Researcher: The target is the sulfurtransferase complex subunit TusB from Psychromonas: MSILHTINTSPFQTHALQQCLSLFSEQDSLLLIEDAVIAVQAKHSLFAQLQRIDQAGRLMVLTSDLEARGIENKIGKSCSYTDFVDLIVSHNSQMAW

The starting minibinder is: ALRRRIKERFKEEIKAIRERVRRAGRSGPALEAVIDDAEAGADFFMDNPEEIRILYARSSGSDDPKAKLLFDMFVRLYLDLERQS

Predicted structure:
Amino acid sequence: MSILHTINTSPFQTHALQQCLSLFSEQDSLLLIEDAVIAVQAKHSLFAQLQRIDQAGRLMVLTSDLEARGIENKIGKSCSYTDFVDLIVSHNSQMAW
Amino acid sequence: ALRRRIKERFKEEIKAIRERVRRAGRSGPALEAVIDDAEAGADFFMDNPEEIRILYARSSGSDDPKAKLLFDMFVRLYLDLERQS
């Protein structure tokens, strides 16, 4: 059972990312949107876990939110809205944090 | 004229999304209904962008979690297109 997890808050403002990672399985994918996209720009206490998810090809970051904030992602794959659709249809369920 | 360009761009994205959903073989009635609602909303309610969330909430009554996520994605897409214009 694969879950698409979405996070929309900064890891510096909420515990959403930490809570998500505590339940994250290797079949799951993680999509960062809105302010959460800043998590791919600089190192923080959860960065190593994000790097492992990215190395497995399961860390995605919404392109429009990166562009709106002027961020170049160090990790994670840029995700267009059509890529977002592919994520929705390819996972069994979803969870928003 | 600006709103017409945003509407046409939004409808183009809806068409691309519908094709991807159908190509994936997971285009069940709930996802198709959300895509239809997004397209109908573009035709009827694009003159007041501040009300688009309310209108789409009224038009999508699905309990399917994927359909709700896809609907939220359409709202985000529209707002992003508006911001970029």

Modeller: All structures, and all verdicts on binding, are computed rather than measured.

Researcher: Is the binder with p.Arg9Glu and p.Asp72Leu an improvement or a regression against the start, our reference?

Modeller: A large predicted regression. Neither original residue steadily touches TusB, and the candidate cannot be placed reliably, so contacts don't explain the loss.

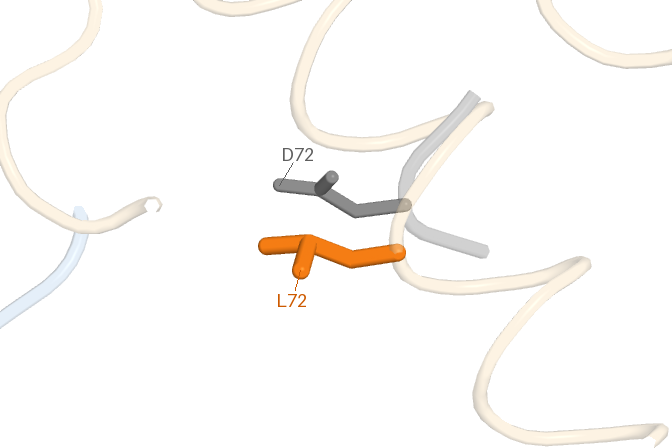
Binder change p.Asp72Leu, with the old side chain gray and the new orange; target residues, blue in close-ups, are too distant to appear. Dashes in these pictures mark polar contacts in a single prediction; the description keeps to bonds found in a majority of the models.

Researcher: What do you expect of p.Leu70Ala, p.Met73Asp and p.Leu77Gln?

Modeller: Likely severe impairment, with no dependable binding arrangement. The original helix 4 residues cover target Tyr81, Phe84, Val85 and Ile88. Smaller or polar replacements probably suit this hydrophobic patch poorly.

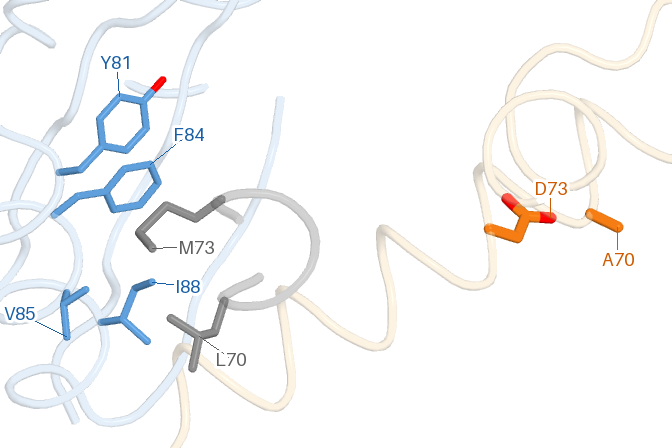
Changes p.Met73Asp and p.Leu70Ala, overlaid on the earlier pose, with target Tyr81, Phe84, Val85 and Ile88.

Researcher: Do p.Pro65Ser and p.Lys66Leu make a stronger or weaker binder?

Modeller: A far weaker one, by prediction. In the reference, Pro65 grazes target Gln94, while Lys66 rests on target Ile88 and hydrogen-bonds to the target's His91 backbone. The candidate's placement is too uncertain to reveal a cause.

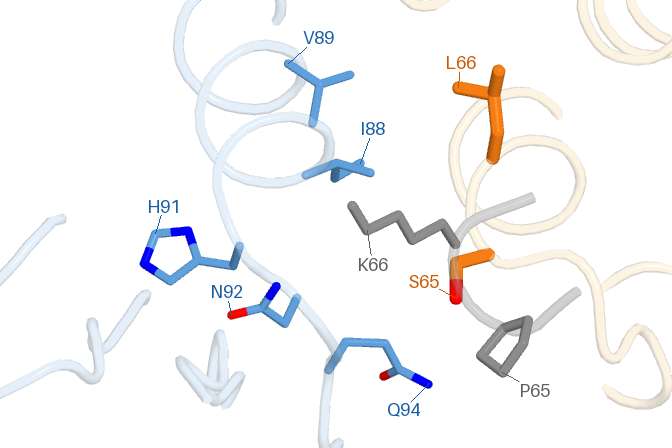
Changes p.Lys66Leu and p.Pro65Ser, overlaid on the earlier pose, with target Ile88, His91 and Gln94.

Researcher: With p.Ala24Ser, p.Met73Val and p.Gln84Arg, would binding stay the same?

Modeller: No, it is predicted to increase, making this the reference. Unlike the unengaged glutamine, Arg84 in helix 4 forms a salt bridge with target Glu67. Ser24 still meets target Val89, and Val73 keeps target Tyr81 and Phe84 but releases Val85. Binder Leu70 shifts from target Ile88 to Val85, and binder Asp80 loses its hydrogen bonds. The new charge pair may help, though no change is isolated.

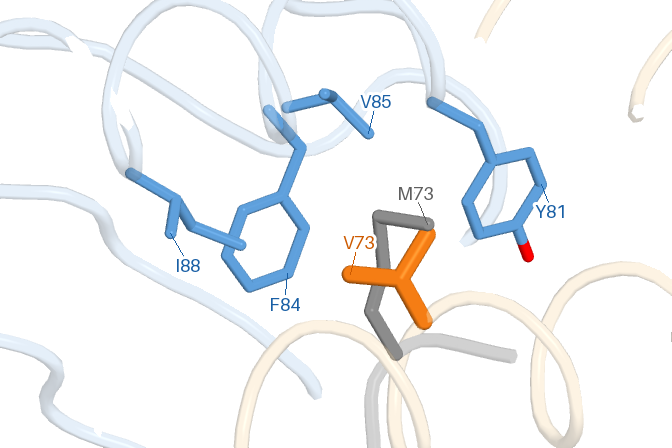
Change p.Met73Val with target Tyr81, Phe84, Val85 and Ile88.

Researcher: Is p.Arg20Lys with p.Arg83Glu an improvement or a regression?

Modeller: A predicted regression. Arg20 in binder helix 1 pairs with target Asp83 and Asp86, whereas lysine bridges only to Asp86. Binder position 83 also loses its faint touch on target Ser64 and Ala68. Arginine's broad charged tip may span the two acids better.

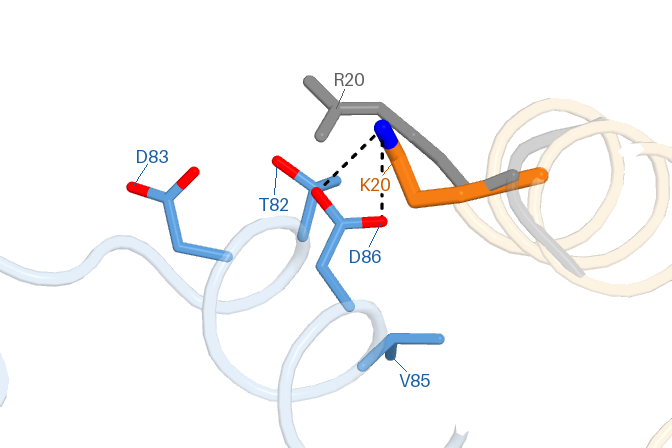
Change p.Arg20Lys with target Thr82, Asp83 and Asp86.

Researcher: What is the expected outcome of p.Lys15Ala and p.Arg76Leu?

Modeller: Likely impaired binding. Position 15 has no steady contact either way. Leu76 keeps a backbone hydrogen bond to target Tyr81, but loses arginine's packing there and its salt bridge to target Glu34, which may matter in this setting.

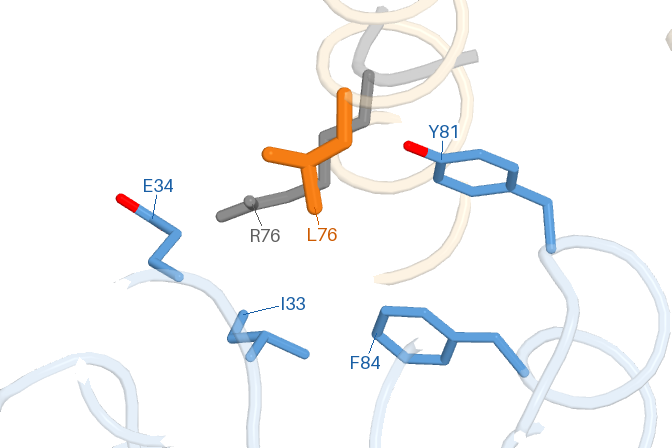
Change p.Arg76Leu with target Glu34 and Tyr81.

Researcher: Is the candidate with p.Pro65Ser and p.Lys66Asp stronger or weaker?

Modeller: Weaker, as modelled. Both new residues hydrogen-bond to target Gln94, but lysine's bonds to the backbone of target Ile88 and His91 disappear, and binder Arg26 leaves target Ser90. A carboxylate may sit poorly against target Ile88 and nearby backbone oxygens.

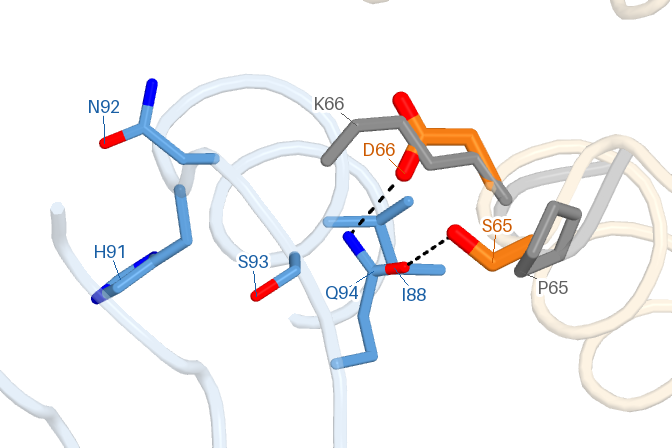
Changes p.Lys66Asp and p.Pro65Ser with target Ile88, His91 and Gln94.

Researcher: Would p.Arg26Lys, p.Arg53Glu and p.Pro65Ser leave binding unchanged?

Modeller: No, predicted binding falls sharply, and no trustworthy complex emerges. The binder's loop residue Arg26 normally lies against target Val89 and Ser90, bonding to the Val89 backbone. Lysine may not reproduce that, but the changes at noncontacting Arg53 and peripheral Pro65 could contribute.

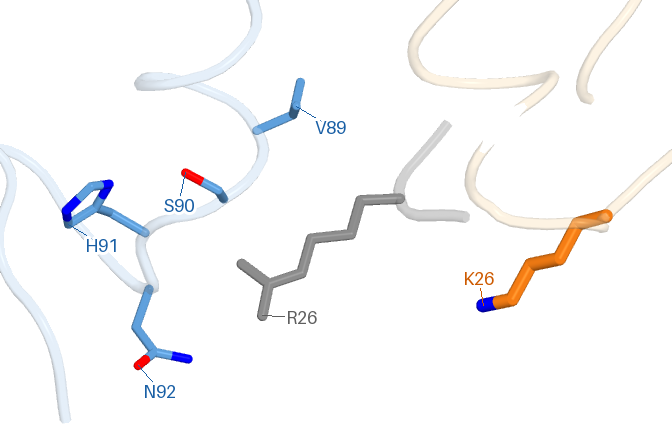
Change p.Arg26Lys, overlaid on the earlier pose, with target Val89, Ser90 and His91.

Researcher: Do p.Gly28Leu and p.Leu69Ala bring improvement or regression?

Modeller: A predicted improvement, and both carry forward. Leu28 reaches from the loop to target Val89, where glycine offers no side chain. Ala69 keeps target Ile88 but gives up Phe84 and Gln94. Binder Asp80 regains hydrogen bonds to target Ser64 and Tyr81, while binder Ser24 and Arg26 lose some packing. The added hydrophobic contact may help, as may a resettled helix 4.

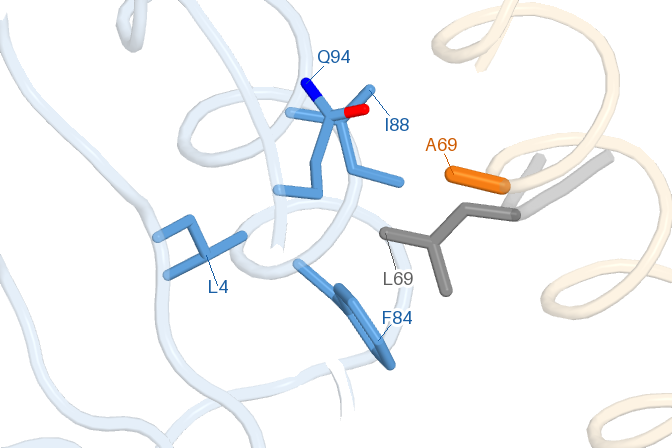
Change p.Leu69Ala with target Phe84, Ile88 and Gln94.

Researcher: How should p.Val21Ile, p.Leu77Phe and p.Asp80Glu fare?

Modeller: Binding is likely much impaired, with no reliable placement. In the reference, Val21 brushes target Val85 and Val89, Leu77 leans on target Tyr81, and Asp80 bonds to target Ser64 and Tyr81. Every replacement is larger, so crowding is plausible.

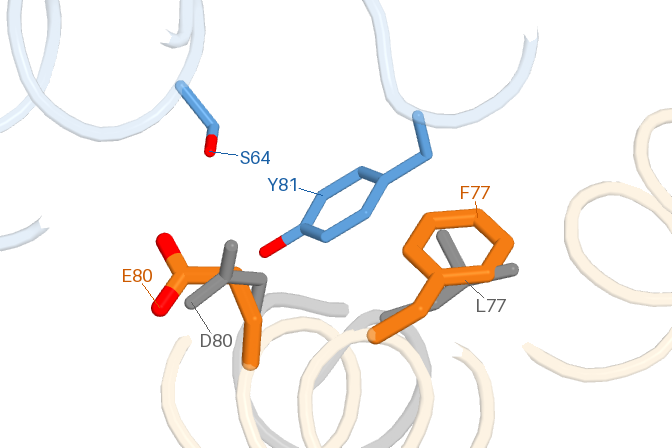
Changes p.Asp80Glu and p.Leu77Phe with target Ser64 and Tyr81.

Researcher: Stronger or weaker with p.Ala16His, p.Ser24Phe and p.Asp80Ile?

Modeller: Far weaker in the prediction, which finds no convincing fit. Isoleucine removes a like charge near target Asp65 but cannot make aspartate's side-chain hydrogen bonds. Binder Ala16 and Ser24 only skim target Thr82 and Val89, respectively, and rings may not fit there.

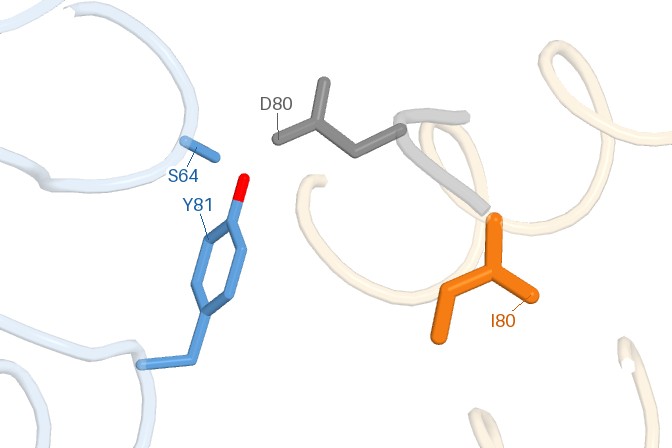
Change p.Asp80Ile, overlaid on the earlier pose, with target Ser64 and Tyr81.

Researcher: If p.Pro65Ile and p.Arg83Gln were the only differences, would binding hold?

Modeller: No, it is expected to decrease. Ile65 meets target Gln94 more fully than proline, but Gln83 loses arginine's light contact with target Ser64 and Ala68. Binder Asp80 also loses its hydrogen bonds, and these losses perhaps outweigh the packing.

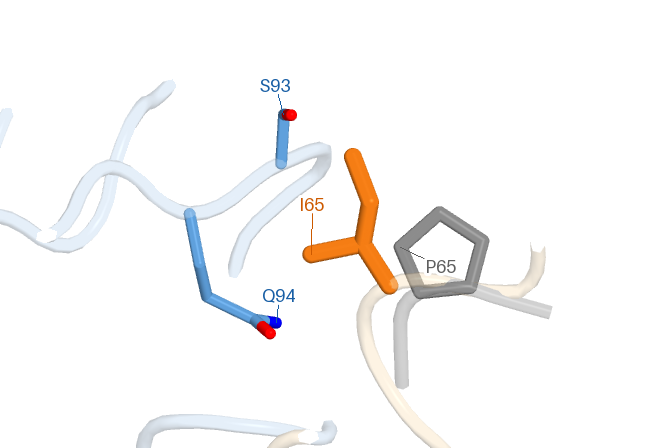
Change p.Pro65Ile with target Ser93 and Gln94.

Researcher: Are p.Arg20His and p.Val73Leu an improvement or a regression?

Modeller: A large computed regression. Leu73 adds target Val85 and Ile88 to valine's contacts. His20 stays against target Thr82 and Asp86 but forms no salt bridges, probably because it is shorter and mostly neutral. Like the lysine candidate, this suggests binder Arg20 matters without isolating it.

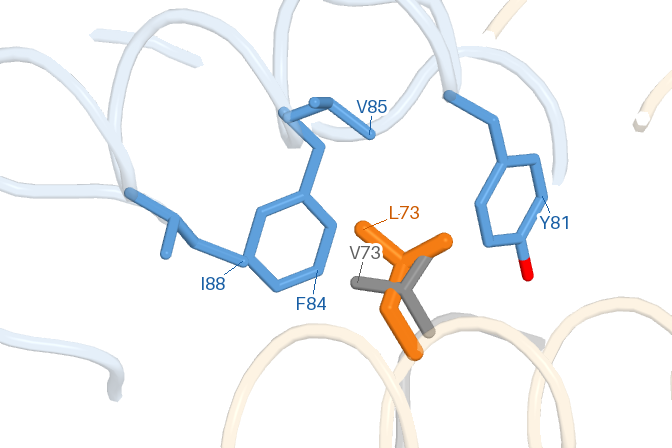
Change p.Val73Leu with target Tyr81, Phe84, Val85 and Ile88.

Researcher: What is the forecast for p.Leu55Phe and p.Lys66Leu?

Modeller: Likely improved, so this becomes the reference. Position 55 in helix 3 stays off the interface. Leu66 trades lysine's hydrogen bonds for broader packing across target Ile88, Asn92 and Ser93. Binder Ser24, Arg26 and Ala69 gain contacts with target Val89, His91 and Gln94, respectively. The same leucine fares badly alongside Ser65 in the starting design, so context seems important.

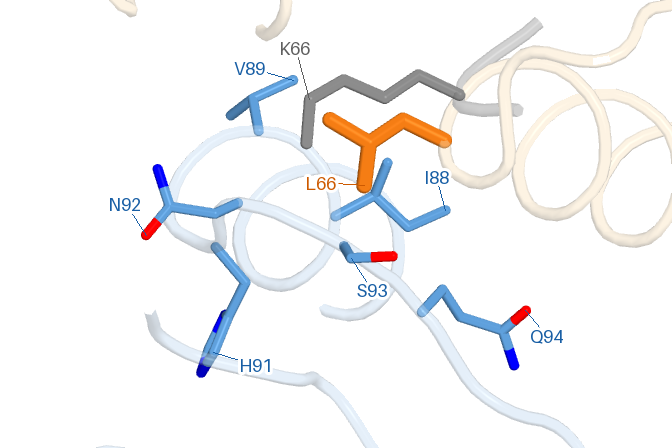
Change p.Lys66Leu with target Ile88, Asn92 and Ser93.

Researcher: Do p.Arg4Glu, p.Glu13Met and p.Arg76Leu strengthen or weaken binding?

Modeller: Neither; predicted binding is about equal, and the reference stays. Position 4 remains out of contact, and Met13 grazes target Tyr81 as well as Thr82. Leu76 loses the salt bridge to target Glu34 yet still lies against it, while binder Val73 gains target Val85. That packing may compensate here.

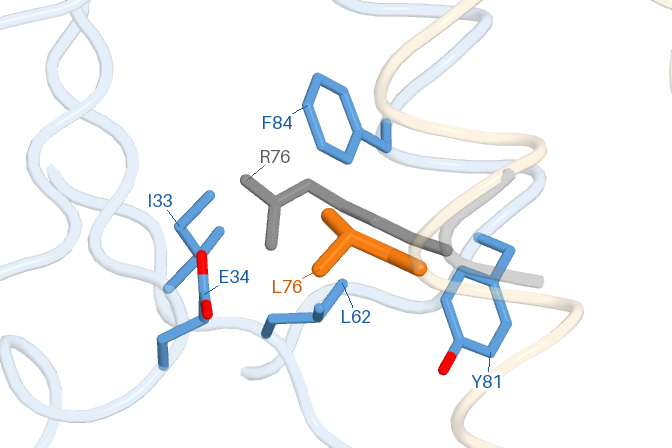
Change p.Arg76Leu with target Ile33, Glu34 and Tyr81.

Researcher: Would binding stay the same with p.Phe44Ala, p.Pro65Ser and p.Glu82Val?

Modeller: No, modelled binding increases, and all three are kept. Ser65 turns proline's glancing touch on target Gln94 into packing and a hydrogen bond to its backbone. Binder Arg20 gains a bond to the target's Thr82 backbone. Binder positions 44 and 82 have no steady contacts, but indirect effects remain possible.

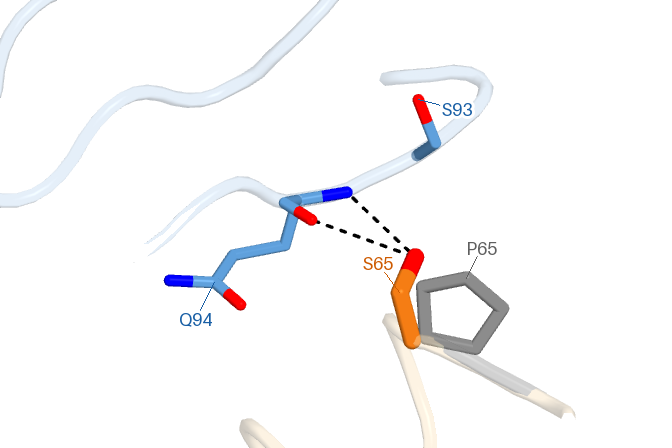
Change p.Pro65Ser with target Ser93 and Gln94.

Researcher: Is p.Asp72Leu with p.Leu79Glu an improvement or a regression?

Modeller: A predicted improvement, giving a new reference. In helix 4, Leu72 newly brushes target Ile33, while position 79 stays unengaged. Binder Arg76 trades packing on target Glu34 for an added salt bridge to target Asp65, binder Val73 gains packing on target Tyr81, and binder Arg20 loses its recent backbone bond. The benefit may be largely indirect.

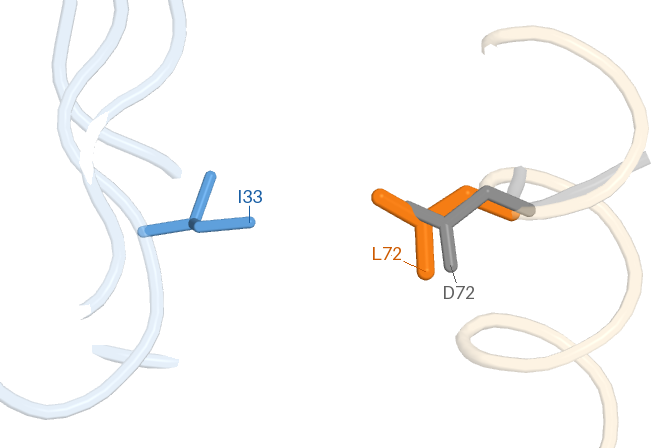
Change p.Asp72Leu with target Ile33.

Researcher: Which design is best overall?

Modeller: This last one, with a confidently modelled interface and far better predicted binding than the start: ALRRRIKERFKEEIKAIRERVRRSGRSLPALEAVIDDAEAGADAFMDNPEEIRIFYARSSGSDDSLAKALFLVFVRLYEDLVRRS

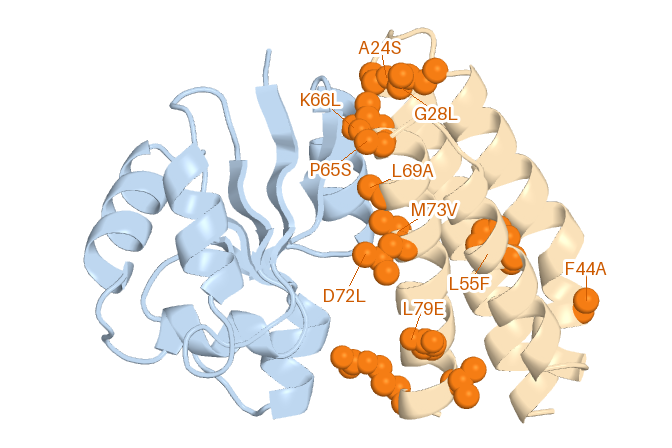
The final complex, with the target pale blue, the binder pale orange and side chains differing from the start as orange spheres.

Researcher: What does TusB want from a binder?

Modeller: The predictions favor nonpolar cover for target Tyr81, Phe84, Val85, Ile88 and Val89, supplied by binder Ile17, Leu28, Leu66, Ala69, Val73 and Leu77. Around that patch, they favor arginines facing target acids: binder 20 with Asp86, 76 with Glu34 and Asp65, and 84 with Glu67. Hydrogen bonds complete the interface, from binder Asp80 to target Ser64 and Tyr81, and from binder Arg26 and Ser65 to the target's backbone.

They disfavor candidates that replace binder Arg20, Arg26 or Asp80, put an acid at 66, or make 73 and 77 polar, even where a replacement looks conservative. Because the changes come in groups, each preference remains an inference.